Fitting a nanobody to a DUF1499 domain-containing protein

A surface that mixes greasy, polar and charged groups poses a chemical problem: a binder must cover the greasy parts while replacing the hydrogen bonds that the others lose when water leaves. This site, on a bacterial DUF1499 domain-containing protein, is such a mixture, with a run of phenylalanines, stretches of loop and several basic side chains.

The target sequence is: MKRMTPEEASTYLGIQHDGGLSPCPEMPNAVCSYFPKDQRHFLEPISFEGTEDSAKERLKAIAASLSGTSLVSEDGPYLHFEFQTFFFKAIDDVEFLIDEEKQMIHFRSASREGYWDMGKNSRRMKKIKDLFQSIQV

The starting nanobody is: QVQLQESGGGLVQAGGSLRLSCAASAALANSDNMGWYRQAPGKERAAAAAASRGGGTIAADSVKGRFTISRDNAKNTVYLQMNSLKPEDTAVYYCAAESPDNDGYGYWGQGTQVTVSS

This is the structural model for those sequences.
Amino acid sequence: MKRMTPEEASTYLGIQHDGGLSPCPEMPNAVCSYFPKDQRHFLEPISFEGTEDSAKERLKAIAASLSGTSLVSEDGPYLHFEFQTFFFKAIDDVEFLIDEEKQMIHFRSASREGYWDMGKNSRRMKKIKDLFQSIQV
Amino acid sequence: QVQLQESGGGLVQAGGSLRLSCAASAALANSDNMGWYRQAPGKERAAAAAASRGGGTIAADSVKGRFTISRDNAKNTVYLQMNSLKPEDTAVYYCAAESPDNDGYGYWGQGTQVTVSS
């Protein structure tokens, strides 16, 4: 199974022509919510109540509370963060796509390099999901 | 309290072996990744090898096949078996552990000197 280069991985970022996020790579280095049939990488999207803007601001606040994060781009319902890990200084791309109509946040969290992320993308996304949902007023 | 305590460094001839140990305090028991960095004279500190709580390992290309990392979760200890040592492996070796709460942050030990004579 061939590893992607950082340049190849970057071509999968952003809102795709169908309005959604890209599938996960074949390697065990990513999680995504947009493709439930991909059981190896699938995690449920984040449910929310509120507006697209309020969901975006909460996600930004959560990301800012975590070390090694940078907001790379924001475009309407779309957010892209880079997360840098402690060991080997690997970069993971964490993308969110907010669906205000369905009150769901889709995501894709994938490493730019390597074959195996040692479970980091899954653990990070579960932590973000827990933090997002723990603040209910 | 967070603590990492290295041991096992020393002087060895090229081709020889050493085994490093690093005992972690209870505050680091749930750390996802622990491992080793090294800093050679005049160089920046670089990652050498890491082991996950689940048993997976990863190593830098420069040491693959020569260094073996292992982890004993019950003892909160990570080991680095270094074989076929070269003068280029001379460095201060630092134990490191990811923060249990944030994988972008980590902790360092005091370091142990490894010197490989030609």

Nothing here is measured; every structure and every effect on binding is a computed prediction. Numbering runs sequentially along each chain, not by an antibody scheme. Substitutions are always in the binder, and each mutant is made from and compared with the reference, the best design so far. The first reference is the starting nanobody, which has no reliably modelled position on the target.

In this binder, D103N/Y107H leaves predicted binding about the same. Both positions lie in CDR3. The mutant does adopt a defined pose, with N103 hydrogen bonding to target R124 and H107 grazing target F86, but these contacts bring no clear advantage, and neither substitution is kept.

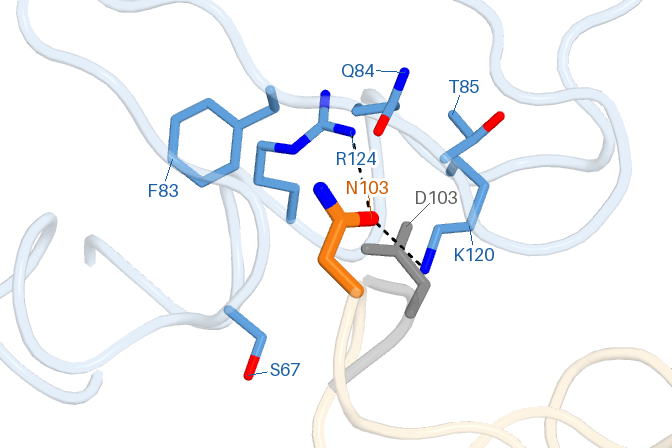
D103N near target F83, T85 and R124, with the old side chain gray, the new one orange and target residues blue. Here and below, any dashes link polar atoms that lie close in one sampled model; the description keeps to bonds found in a majority of the models.

With D32N/N33L, in CDR1, the nanobody is predicted to bind more tightly. Where the reference has no settled interface, N32 now rests against target R123 and L33 against target F87 and F88. Leucine plausibly covers aromatic rings better than a polar amide does, although this pair cannot apportion the credit. The mutant becomes the reference.

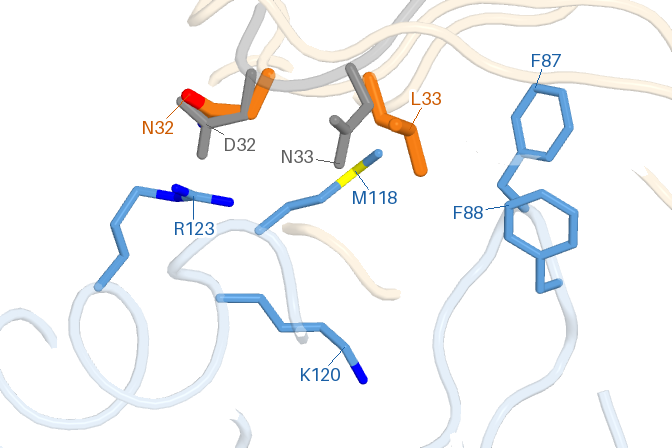
N33L and D32N near target F87, F88 and R123.

I58Y/G104S is computed to reduce affinity. In the reference, I58 of CDR2 lies against target M1, F88 and M118, while G104 of CDR3 skims target S67 and Q84 through F86. The mutant cannot be placed reliably. Both substitutions add bulk at the interface, and either could be responsible, so both are dropped.

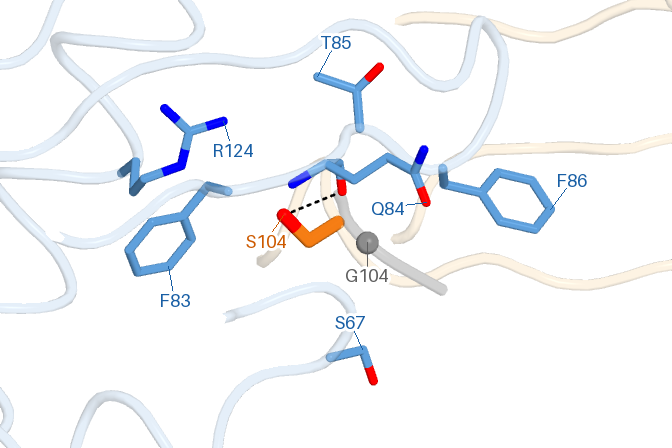
G104S near target S67, Q84, T85 and F86.

Following D103E, predicted binding is essentially unaltered. Like the aspartate, the glutamate forms a salt bridge with target R124 and a backbone-to-backbone hydrogen bond with target F86. The longer side chain also leans on R124, and binder N102 gains a hydrogen bond to the backbone of target S67. However, E103 approaches the like charge of target D92, which may cancel those gains. The reference stands.

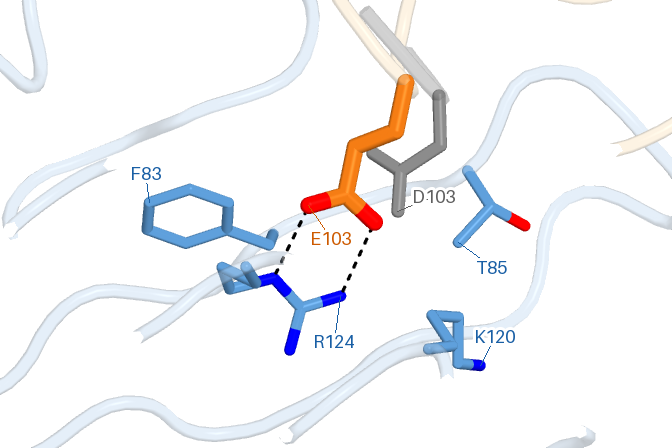
D103E near target T85, K120 and R124.

The A50Y/G56N mutant's modelled affinity is far lower than that of the reference. In CDR2, A50 sits against target F87 and F88, and G56 brushes target W116 and M118. After substitution there is no dependable pose. Small residues may be what lets these target side chains approach, but the two effects cannot be separated. The pair is discarded.

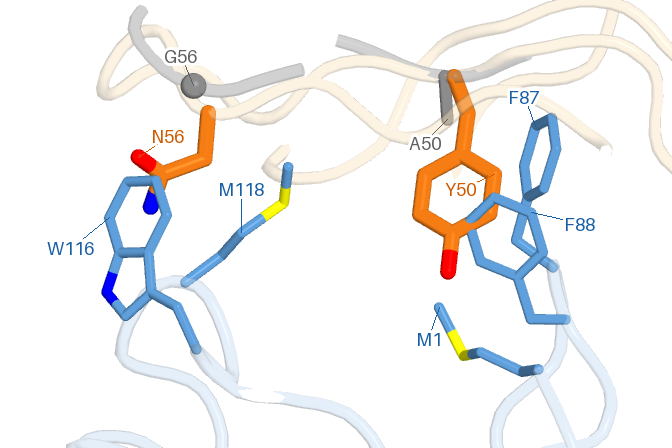
A50Y and G56N, laid onto the earlier design's pose, near target F87, F88, W116 and M118.

Engagement of the target by I58L/N102S is predicted to stay much the same. L58 keeps the isoleucine's contacts with target F88 and M118 but loses M1. In CDR3, N102 lightly touches target L66, S67 and K127, whereas S102 reaches only S67. Binder D103 also comes near target D92. The conservative hydrophobic exchange seems tolerated, but nothing is carried forward.

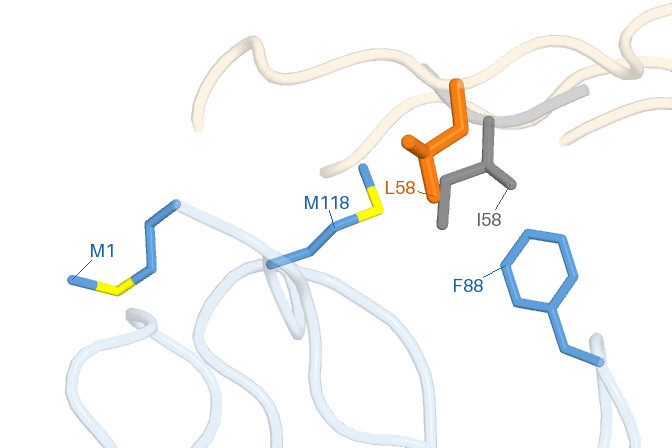
I58L near target M1, F88 and M118.

In this binder, T57K/G104H reduces predicted binding. T57, in CDR2, has only a glancing contact with target M118, and G104 lies near target S67 and Q84 through F86. With a long cation at one position and a ring at the other, the pose becomes uncertain. Crowding or the added charge could be the cause, and the reference is retained.

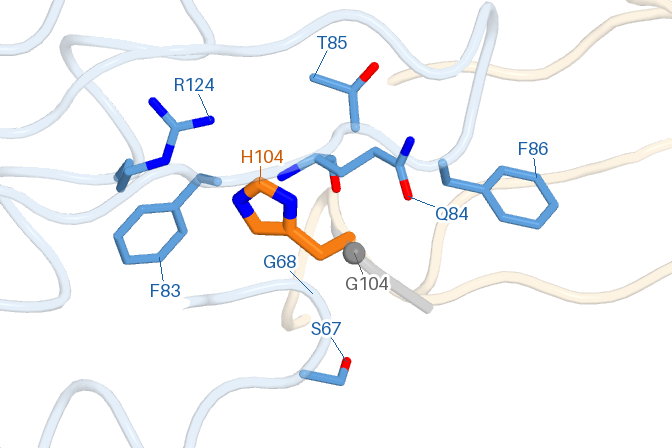
G104H near target S67, G68 and F83 through F86.

With Y105A, in CDR3, the nanobody is expected to hold the target more tightly. Tyrosine and alanine alike only graze target S67 and F86, so the ring appears to contribute little. Elsewhere, binder N102 settles against target L66, while framework A47 loses contact with target F87. Removing the ring may let the loop seat better, though the contacts do not establish why. This is the new reference.

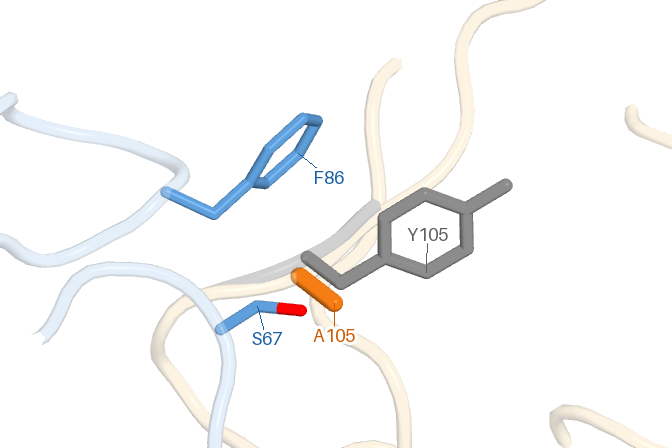
Y105A near target S67 and F86.

N102D/G104T is computed to enhance affinity. N102 rests against target L66 and S67; D102 keeps the L66 contact and hydrogen bonds to the S67 backbone. Where glycine only skims the surface, T104 hydrogen bonds to the backbone of target S67 and G68 and fits against G68, F83 and Q84. Binder D101 trades a backbone hydrogen bond with target K127 for a salt bridge, and binder D103 meets target K120.

Threonine offers both a hydroxyl and a methyl group, which plausibly suits this partly polar niche. Neither substitution is tested alone, however, so the gain belongs to the pair, and both are kept.

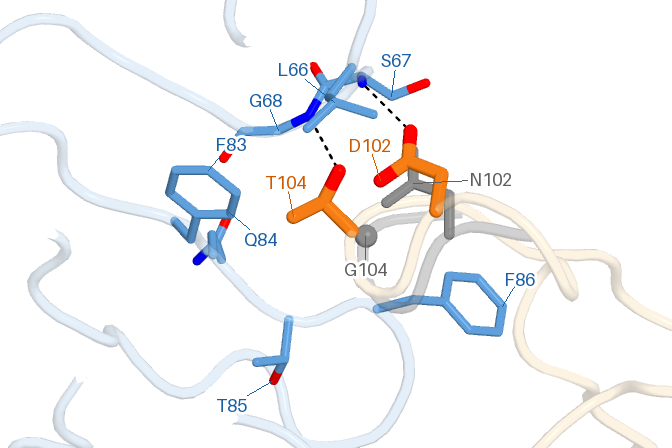
G104T and N102D near target L66, S67, G68, F83 and Q84.

Following T104F, predicted binding is greatly reduced. The threonine's hydrogen bonds to target S67 and G68 and its fit against F83 and Q84 give way to an unresolved pose. A phenyl ring has no hydroxyl to offer and is probably too large for the space, despite the aromatic neighbours. T104 stays.

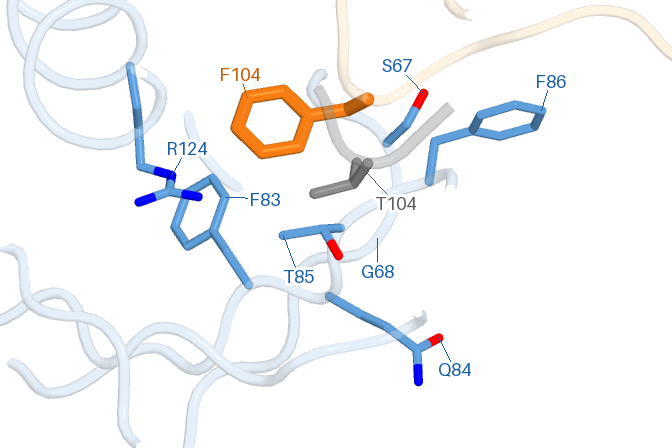
T104F near target S67, G68, F83 and Q84.

The G56N/D103Y mutant's predicted affinity is much lower. G56 lies just within reach of target W116 and M118, while D103 bonds to the backbone of target F86, contacts K120 and pairs with R124. No trustworthy pose remains. Tyrosine cannot make that salt bridge, but G56N has now appeared in two large losses, so either substitution may be at fault. Neither is kept.

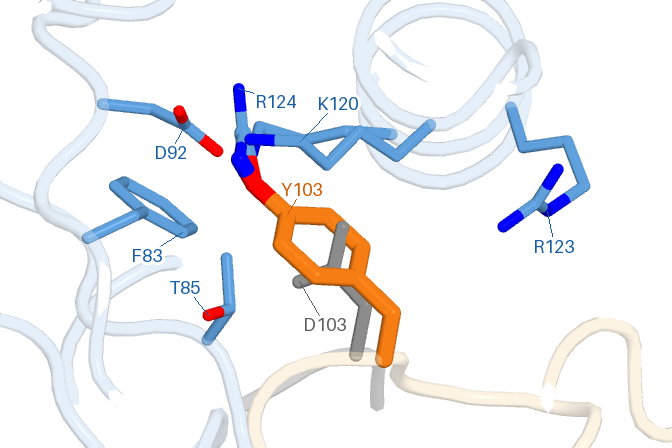
D103Y near target D92, K120 and R124.

Engagement of the target by L33T is predicted to weaken. Leucine spans target F87, F88 and M118, whereas the shorter, more polar threonine reaches only F87. This single substitution suggests that broad nonpolar coverage matters here, and L33 remains.

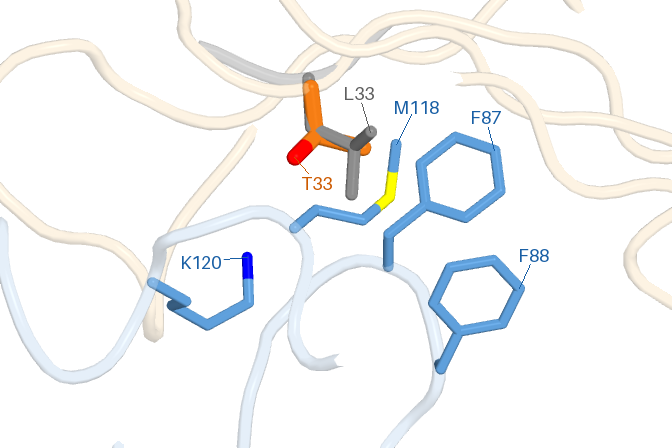
L33T near target F87, F88 and M118.

In this binder, L33M/D103L sharply reduces predicted binding. M33 retains only target F87, so being hydrophobic may not suffice without leucine's shape. L103 still lies against target R124 but loses the salt bridge, the K120 contact and the backbone hydrogen bond with F86. Binder T104 also pulls away from target F83 and Q84. New framework contacts, from Y37 to target F86 and from A47 to target F87, do not compensate. Both sites deteriorate, and the reference is unchanged.

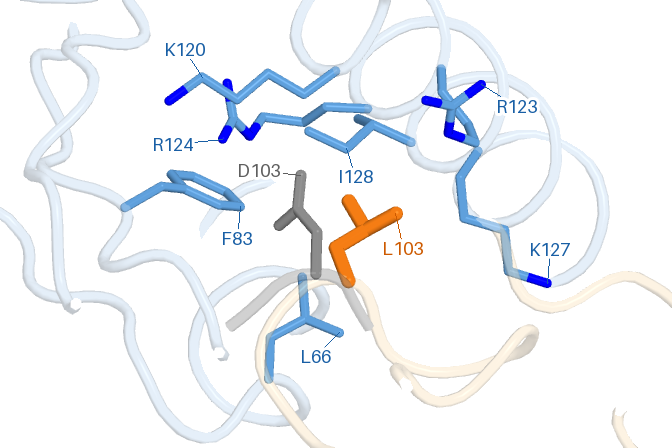
D103L near target K120, R123 and R124.

With S99D/D103E, both in CDR3, the nanobody is predicted to bind more tightly. Position 99 has no steady target contact before or after. E103 preserves the salt bridge with target R124 and the backbone bond with F86, lies along R124, leaves K120 and nears D92. Binder E98 gains contact with target F86. D103E alone was neutral in an earlier reference, so the gain may reflect an indirect effect of D99, the remodelled loop, or both. The mutant becomes the reference.

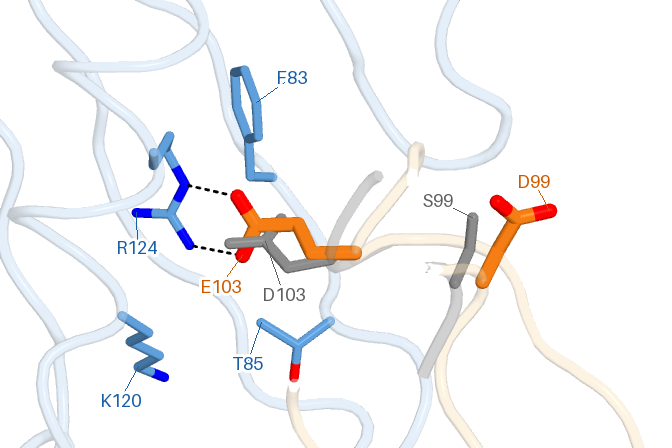
D103E and S99D near target T85, K120 and R124.

G35H/G106V is computed to reduce affinity severely. G35 of CDR1 lightly touches target F87, and G106 of CDR3 does the same at target F86. The mutant has no settled pose. These glycines may leave room for the rings or permit a needed backbone shape, and the pair is dropped.

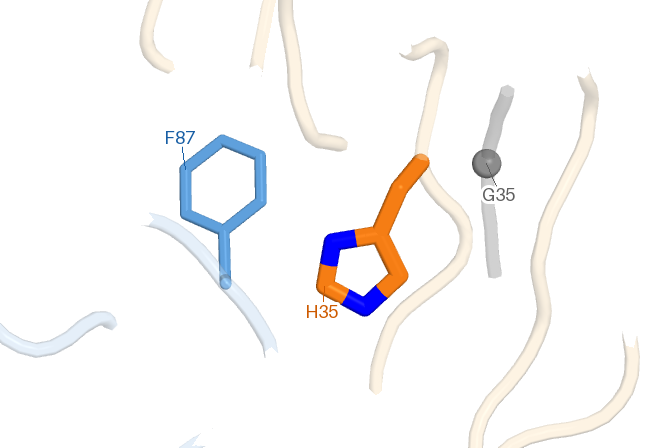
G35H near target F87.

The best design is therefore D32N/N33L/S99D/N102D/D103E/G104T/Y105A. It has a confidently modelled interface and is predicted to bind far better than the start.

Its sequence is: QVQLQESGGGLVQAGGSLRLSCAASAALANSNLMGWYRQAPGKERAAAAAASRGGGTIAADSVKGRFTISRDNAKNTVYLQMNSLKPEDTAVYYCAAEDPDDETAGYWGQGTQVTVSS

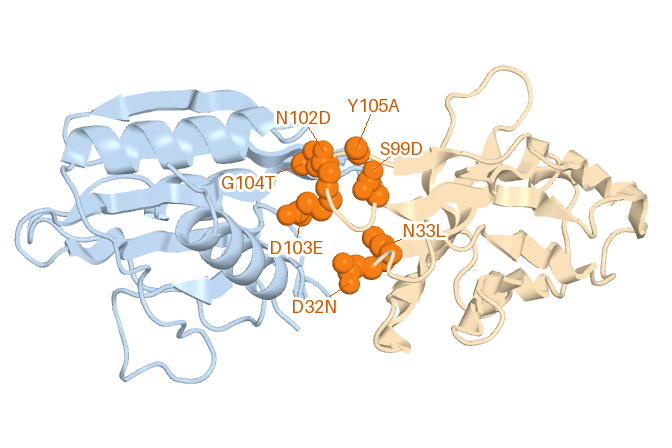
The final complex, with the target pale blue, the binder pale orange and side chains that differ from the start as orange spheres.

The predictions favor a binder that surrounds target F86, F87 and F88 with a largely nonpolar surface. Leucine at 33 and isoleucine or leucine at 58 cover F88 and M118. A47, A50, A96, E98 and framework Y37 and W108 complete the enclosure, with Y37 also bonding to the F87 backbone.

Beside that patch, they favor a polar, acidic CDR3: D101 for target K127, a carboxylate at 103 for target R124, and D102 with a compact T104 for the backbone of target S67 and G68. Alanine is preferred to tyrosine at 105.

The clearest things to avoid are phenylalanine at 104 and threonine at 33. Larger residues at 35, 50, 56 and 106, and tyrosine or leucine at 103, are also suspect, although that evidence comes only from paired substitutions.